Swapping side chains on a minibinder for Recombinase NinB

The target is Recombinase NinB, with this sequence: MPSRVIRAPDDLAALGRLLFALERPFTVEWRKGADRSHAQNRLMWEWAGQFASQMGDRNAGEVQAEWKLTIGVPILRAENDAFRLFYDKALKPLAYPEKLAAMEYVPVTSQMTVPQMRAFMDAIQRQGAEQGVSLTDPEAAR

The starting design is a minibinder of 65 residues: ERERLRRTLSRLAREFRRETDRFFARVESKRGDDVDEAEIDREAARLRRMFSRMLEVARRIAAAQ

A model of the two together, with the target as the first chain:
């Protein structure tokens, strides 16, 4: 079953055109928010930008790379044997700056289950609180 | 030349992702039964060499700016 995320009026218009062309009868389901796995990844990028803006010492990509390496990798290494073997044998021997650079190319968040991603995002939020960085979800109704 | 280097980096990055996926699949298929650490080490070394090439290309792009 295909799904679509509606972020702007043009997305809604495109959905309308699709639905109009479908052979009837059909059923449509909707829920508030983006697909959970994609939404969490997008929120992580949003938080990296907020963190970088408030701290001023790194750009968003550098912030995200540090989170992946220092928070994401430990989560995966603990729970994913294939990732642990990959990291320990291919990346762990690298110097720290090279490990950071690798985070742009290594599948970290894409390898996470939903609970692992939640743990990752929770740890990021705790780090923000500890450093006085305010992290918000611009798409939340709160 | 900068544009050519960027296309090379993109190709290498796609290849790297494909090869890491293959590594994951192979380890998962051998889970519990096969303990060929030498083969795993060789594959990990290959992945590390691919990544080193990517870093070299990235450095050349930065130097060209």
């Amino acid at each position: 079953m295909p799904s679509r995320v509606i972020r702007a009026p043009d997305d809604l218009a495109a959905l309308g055109r699709l639905l109009f062309a479908l052979e009837r009868p059909f059923t449509v389901e909707w829920r508030k928010g983006a697909d959970r796995s994609h939404a969490q990844n997008r929120l992580m990028w949003e938080w990296a930008g907020q963190f970088a803006s408030q701290m001023g010492d790194r750009n968003a990509g550098e912030v995200q790379a540090e989170w992946k390496l220092t928070i994401g990798v430990p989560i995966l290494r603990a729970e994913n044997d294939a990732f642990r073997l990959f990291y320990d044998k291919a990346l762990k021997p690298l110097a720290y700056p090279e490990k950071l650079a690798a985070m742009e190319y290594v599948p970290v968040t894409s390898q996470m289950t939903v609970p692992q991603m939640r743990a990752f995002m929770d740890a990021i939020q705790r780090q923000g609180a500890e450093q006085g960085v305010s992290l918000t979800d611009p798409e939340a109704a709160r | 030349e900068r544009e050519r280097l960027r296309r090379t980096l993109s190709r290498l990055a796609r290849e790297f992702r494909r090869e890491t996926d293959r590594f994951f699949a192979r380890v998962e298929s051998k889970r519990g039964d096969d303990v060929d650490e030498a083969e795993i080490d060789r594959e990990a070394a290959r992945l590390r060499r691919m990544f080193s090439r990517m870093l070299e290309v990235a450095r050349r792009i930065a130097a060209a700016q």

Every structure and outcome described here is a computed prediction, and none has been measured.

The first trial makes the swaps A44E+R48K in the binder's second helix, and predicted binding is much weaker. In the starting design, Ala44 rests against the target's Lys89 and Ala90, while Arg48 touches that same alanine and hydrogen bonds to the lysine's backbone. The variant cannot be placed reliably on the target. Glutamate may be too large for the alanine's space, and lysine may replace arginine's hydrogen bond poorly. The starting design remains the incumbent, the best design so far and the basis for the next trial.

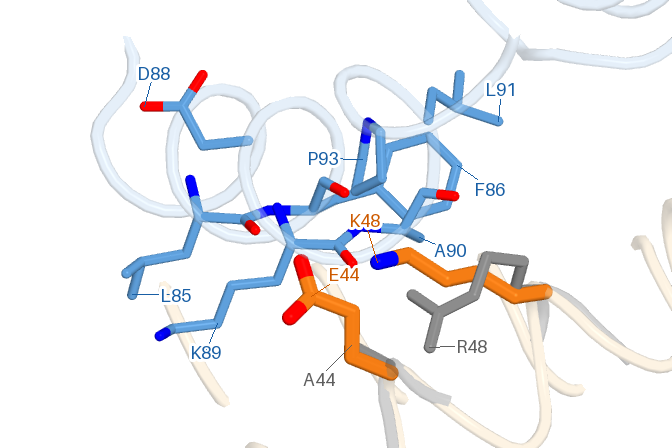
A44E+R48K laid onto the earlier pose near target Lys89 and Ala90, with old side chains gray, new ones orange and target residues blue. These views use one predicted model apiece and draw its polar contacts as dashes; the description keeps to bonds found in a majority of the models.

With E28A+R48M, the binder is predicted to bind more weakly, and both swaps are dropped. Position 28 only grazes the target's Ala82 with either side chain. Met48 still touches target Ala90 but cannot donate the hydrogen bond that arginine did, a plausible cause of the decline. The binder's Phe23 and Val27 also lose touch with target Leu85.

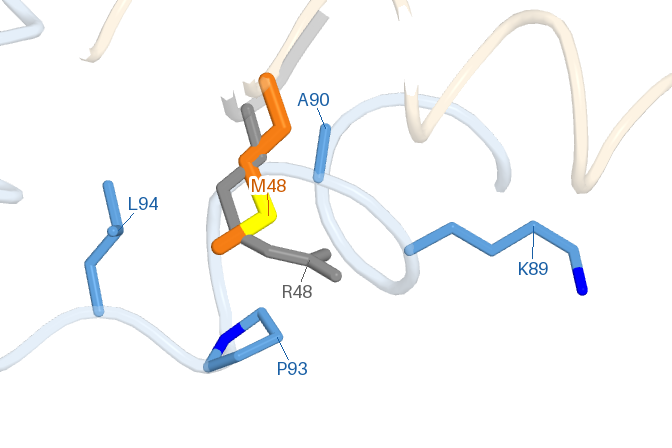
R48M beside target Lys89, Ala90, Pro93 and Leu94.

R18L+F24I, in the first helix, gives stronger predicted binding and becomes the incumbent. Arg18 had no lasting partner, whereas Leu18 lies against the target's Ala14 and Arg17. Ile24 keeps the old phenylalanine's contacts with target Phe86 and Gln111 but gives up Ala82, Phe83 and Pro107. On the other helix, the binder's Leu47 gains target Ala90. A smaller residue at 24 may let the helices settle differently, though this trial cannot separate the two swaps.

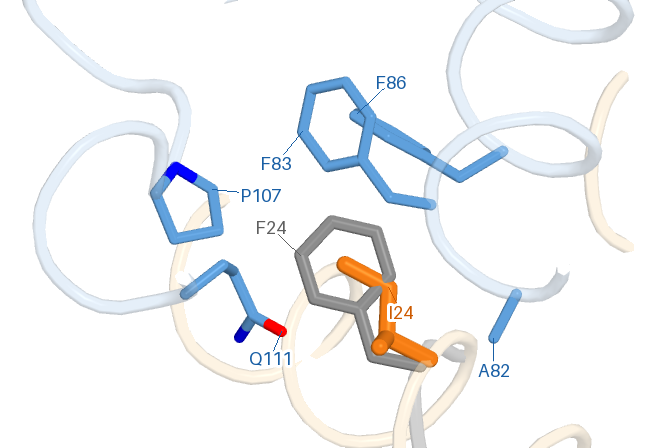
F24I near target Phe83, Phe86 and Gln111, with the old binder laid onto the new pose.

L18Q+R26K leaves predicted binding about the same, so the incumbent stays. Gln18 loses the leucine's contacts with target Ala14 and Arg17, and position 26 makes no regular contact as arginine or lysine. The small patch covered by the binder's Leu18 therefore seems to contribute little.

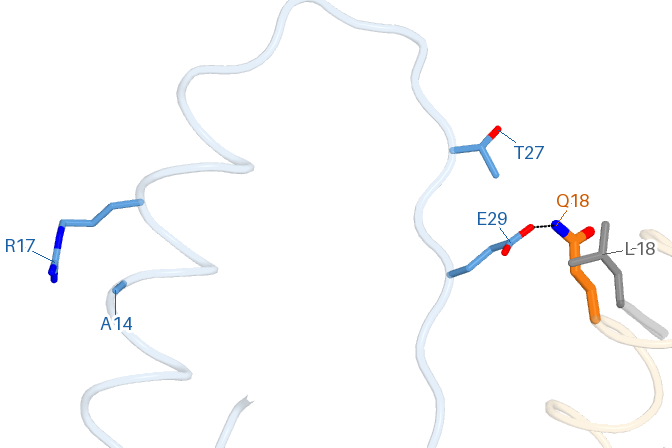
L18Q with target Ala14 and Arg17.

Next comes D21E+F23L, which is predicted to bind about as tightly as the incumbent and is not kept. The binder's Asp21 forms a salt bridge with target Arg4, and the longer Glu21 preserves it while also reaching Pro107. Leu23 leans on target Phe86 as Phe23 did. Each swap conserves the basic chemistry, acidic in one case and hydrophobic in the other, which may be why the pair is tolerated.

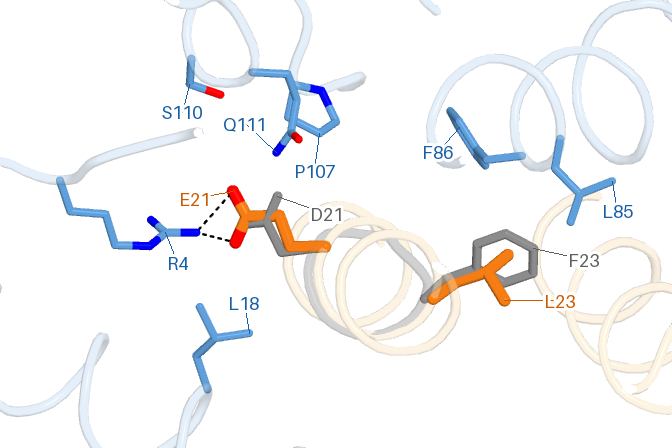
D21E+F23L among target Arg4, Phe86 and Pro107.

Predicted binding is far weaker for V27S+R48W, which is discarded. In the incumbent, Val27 covers the target's Ala82 and Leu85, and Arg48 bonds to the backbone of target Lys89. No trustworthy bound arrangement emerges for the variant. Serine is probably a poor partner for a nonpolar patch, and a rigid tryptophan is unlikely to reproduce arginine's bond. Every replacement of Arg48 so far has accompanied a decline, though always alongside another swap.

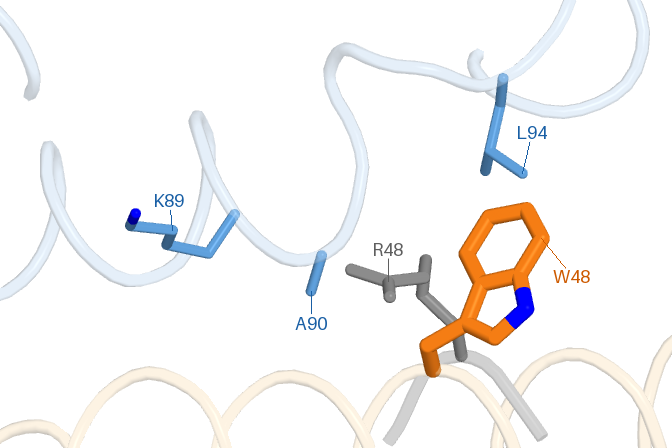
R48W with target Lys89, Ala90 and Leu94.

The F16I+V27M variant is predicted to bind more weakly and is set aside. Met27 retains valine's contacts with target Ala82 and Leu85. The larger change is around the target's Tyr105, where Phe16 sat against the tyrosine and Ile16 hardly reaches it. The binder's Phe51 also leaves target Ala101 and Tyr105 for Leu91. This suggests that Phe16 helps organize an aromatic cluster around the tyrosine, although a cost from Met27 cannot be excluded.

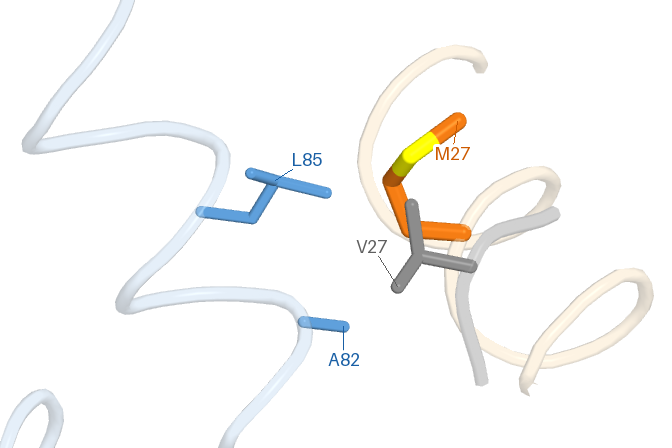
V27M beside target Ala82 and Leu85.

On its own, L18N makes no appreciable difference to predicted binding, and the leucine stays. The polar Asn18 loses target Ala14 and only brushes Arg17. Since both asparagine and glutamine are tolerated here, the earlier gain probably does not depend on the leucine's contacts. It could come from F24I or from removing the binder's Arg18.

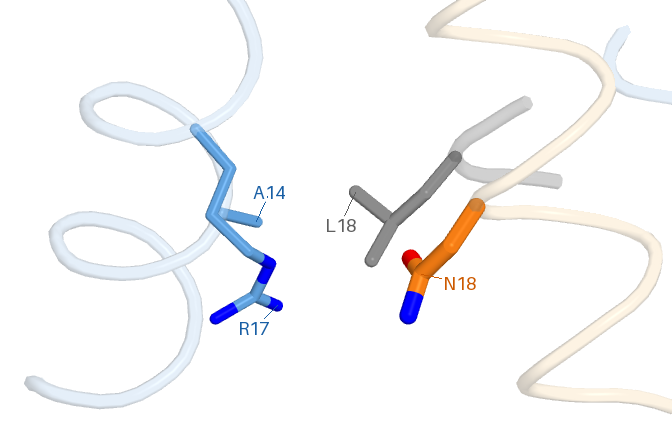
L18N near target Ala14 and Arg17.

T20W+D21M weakens predicted binding, so neither swap is carried forward. Thr20 sits against the target's Phe86 and Pro107, and Trp20 keeps both while extending to Gln111. Meanwhile the binder's Ile24 loses target Phe86 and Gln111, as though the large ring had displaced it. Met21 touches target Arg4 and Leu18 but cannot form aspartate's salt bridge, and the bridge from binder Glu37 to target Lys89 also disappears. Crowding, lost charge pairing or both could be responsible.

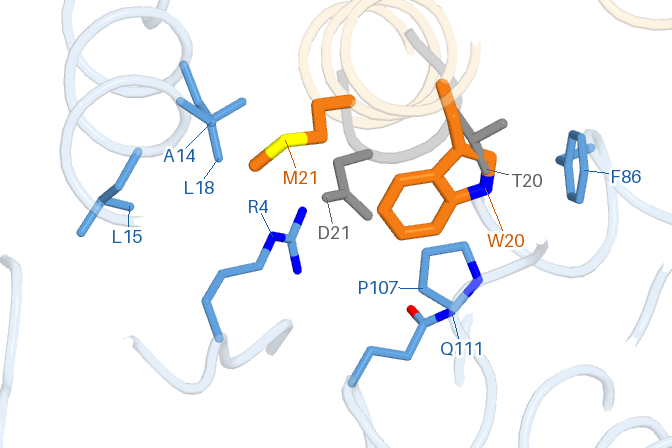
T20W+D21M among target Arg4, Leu18, Phe86, Pro107 and Gln111.

With the single swap T20I, the design is predicted to bind more tightly and becomes the incumbent. Ile20 holds on to target Phe86 and Pro107 and adds Val106. The binder's Arg17 shifts from target Pro107 to Tyr105, and its Phe51 gains target Glu98. Isoleucine branches close to the backbone as threonine does, but has hydrocarbon in place of the hydroxyl. The likely benefit is a fully nonpolar side chain facing a nonpolar part of the target.

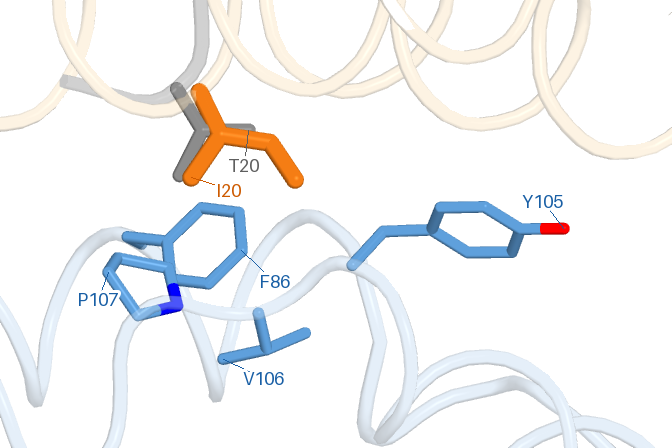
T20I with target Phe86, Tyr105, Val106 and Pro107.

For I20F+V27R, predicted binding is essentially unchanged, and the incumbent holds. Phe20 keeps target Phe86 and Pro107 and trades Val106 for Phe83 and Gln111. The binder's Ile24 loses target Phe86 and Gln111, while its Phe16 gains Phe86 and Val106, so the packing seems to be redistributed without net benefit. Arg27 still lies on target Ala82 and Leu85, presumably through the hydrocarbon portion of its side chain.

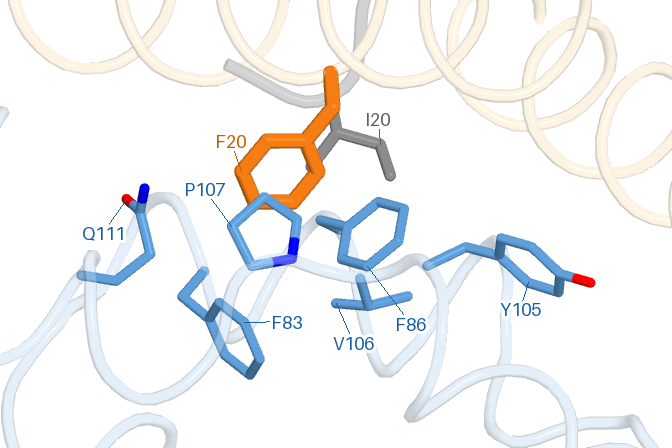
I20F among target Phe83, Phe86, Val106, Pro107 and Gln111.

I24F+A25F also comes out level with the incumbent in predicted binding and is not adopted. Restoring Phe24 recovers contacts with target Ala82, Phe83 and Pro107. Phe25 keeps alanine's contact with target Leu22 and adds Phe26. Against this, the binder's Ile40 and Leu47 lose target Leu85 and Ala90 respectively, and its Arg17 comes near the similarly charged target Arg4. These changes may cancel, a reminder that larger side chains can reach more of the target without improving the whole interface.

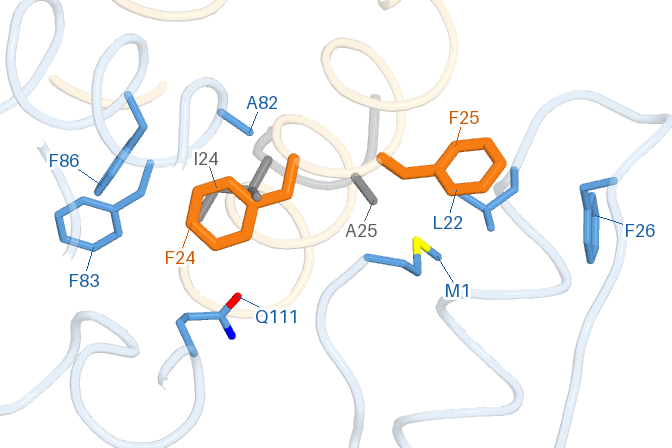
I24F+A25F near target Leu22, Phe26, Ala82, Phe83 and Phe86.

A13G+I20V is predicted to bind about as well as the incumbent, which stays in place. Without alanine's methyl group, Gly13 scarcely meets the target's Tyr105. Val20 keeps target Phe86 and Pro107 but falls short of Val106. Valine is close to threonine in size and shape, so the result suggests that nonpolar character at position 20 matters more than isoleucine's extra reach.

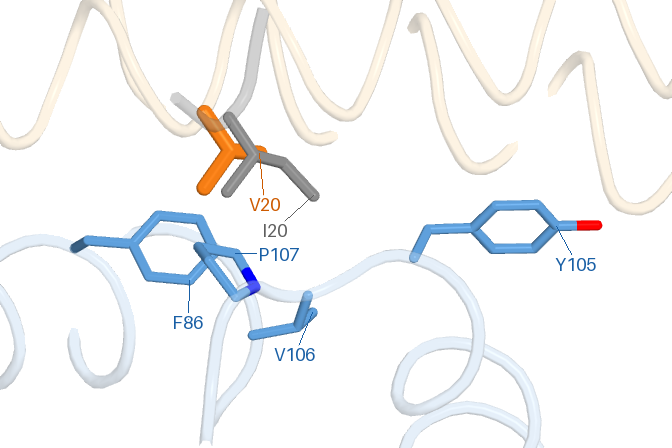
I20V beside target Phe86, Val106 and Pro107.

Shortening an acid in the second helix with E37D has little effect on predicted binding, and the swap is not kept. Glu37 forms a salt bridge with target Lys89, whereas Asp37 has no consistent partner. That bridge appears dispensable, perhaps because the binder's Asp41 pairs with the same lysine.

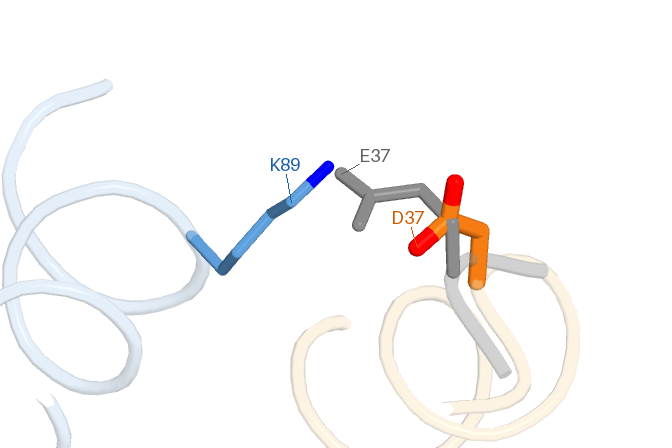
E37D with target Lys89.

L47E is predicted to bind much more weakly and is rejected. Leu47, in the second helix, nestles against the target's Phe86 and Ala90, and Glu47 makes only glancing contact with either. Because this swap comes alone, the loss can be assigned to it. The probable reason is that it removes hydrophobic packing and puts a charge against a nonpolar surface, where nothing repays the cost of shedding water.

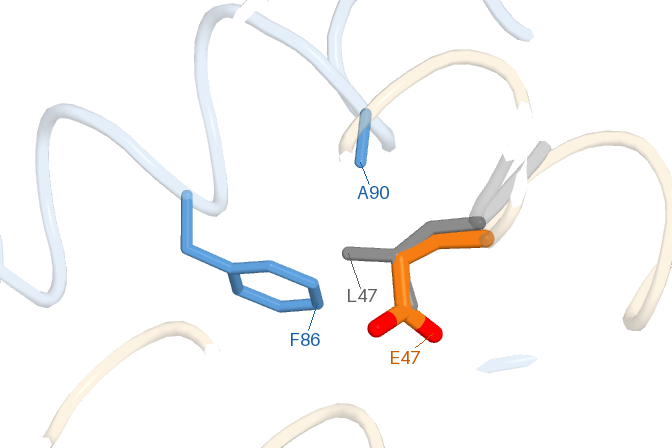
L47E beside target Phe86 and Ala90.

After K30R, predicted binding is much as before, so the lysine is retained. Lys30, in the first helix, forms a salt bridge with target Glu23. Arg30 has the same charge but only skims that glutamate. The pairing seems to add little, as is common for salt bridges that compete with water.

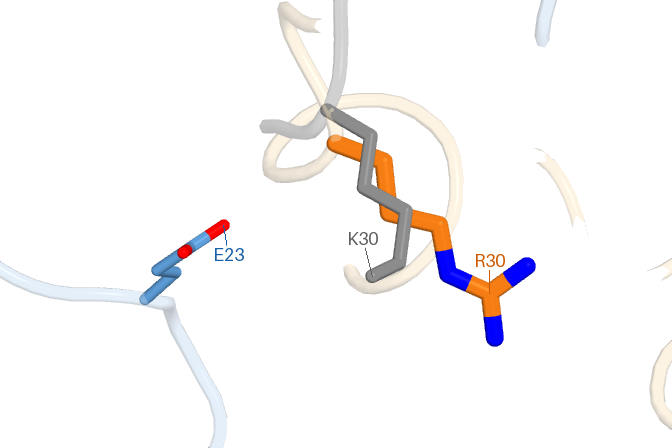
K30R with target Glu23.

F16M+M54F exchanges a ring and a methionine between the two helices, and predicted binding is far weaker. The incumbent is unchanged. Both new residues still touch the target's Tyr105, but the binder's Phe51 loses target Glu98, Ala101 and Tyr105 and picks up Leu91. A similar shift accompanied F16I+V27M. The cluster around the tyrosine thus seems to depend on where each shape sits, although neither trial isolates position 16.

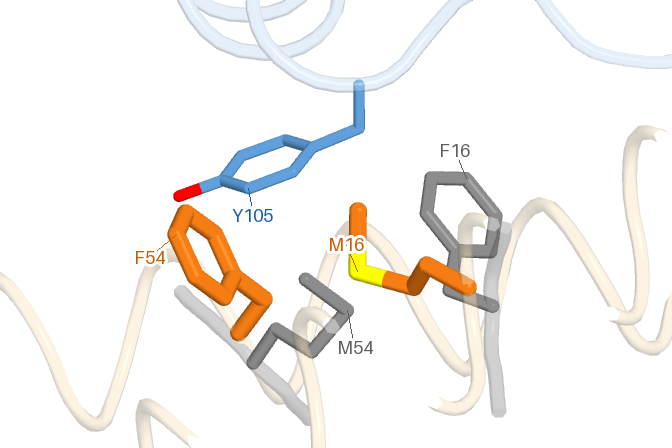
F16M+M54F around target Tyr105.

D21G+A64L produces no real change in predicted binding and is not carried forward. Gly21 gives up the salt bridge to target Arg4, and position 64, in a loop at the binder's end, has no persistent contact either way. This bridge also looks optional, which makes the tryptophan the likelier source of the decline with T20W+D21M.

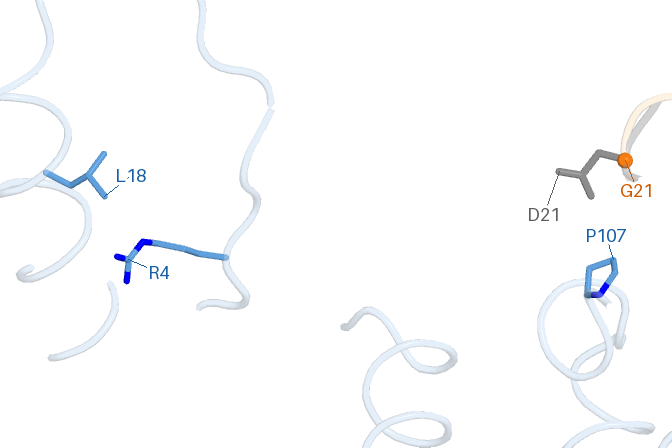
D21G near target Arg4, Leu18 and Pro107.

The best design overall carries R18L+T20I+F24I. It is predicted to bind much more tightly than the starting design, and its interface is modelled with confidence. Its sequence is: ERERLRRTLSRLAREFRLEIDRFIARVESKRGDDVDEAEIDREAARLRRMFSRMLEVARRIAAAQ

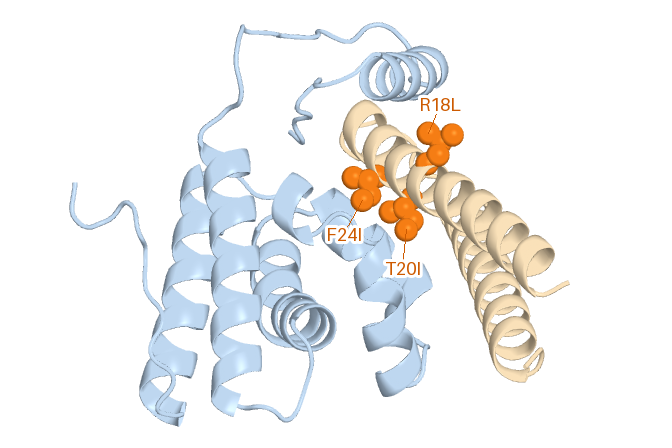
The whole final complex, with the target pale blue, the binder pale orange and side chains that differ from the start as orange spheres.

The predictions favor a binder that covers two largely hydrophobic areas of NinB. The first centres on the target's Phe86, with Ala90 and Pro107, and is met by binder positions 20, 23, 24 and 47. The clearest evidence supports leucine at 47 and a nonpolar residue at 20, where isoleucine improves on threonine and valine or phenylalanine is tolerated in paired swaps. Position 23 accepts phenylalanine or leucine, and 24 is well served by isoleucine, though its advantage over phenylalanine is unsettled. The second area surrounds the target's Tyr105, where the favored binder arrangement is Phe16, Phe51 and Met54.

Beside the target's Lys89 and Ala90, the predictions favor keeping the binder's small Ala44 and its hydrogen-bonding Arg48, on the evidence of paired swaps. Binder position 18 is permissive, and the salt bridges from 21, 30 and 37 each seem individually expendable. The main thing to avoid is a negative charge at 47. With less certainty, the predictions also argue against replacing Arg48, rearranging the side chains around the target's Tyr105, and putting anything as bulky as tryptophan at binder position 20.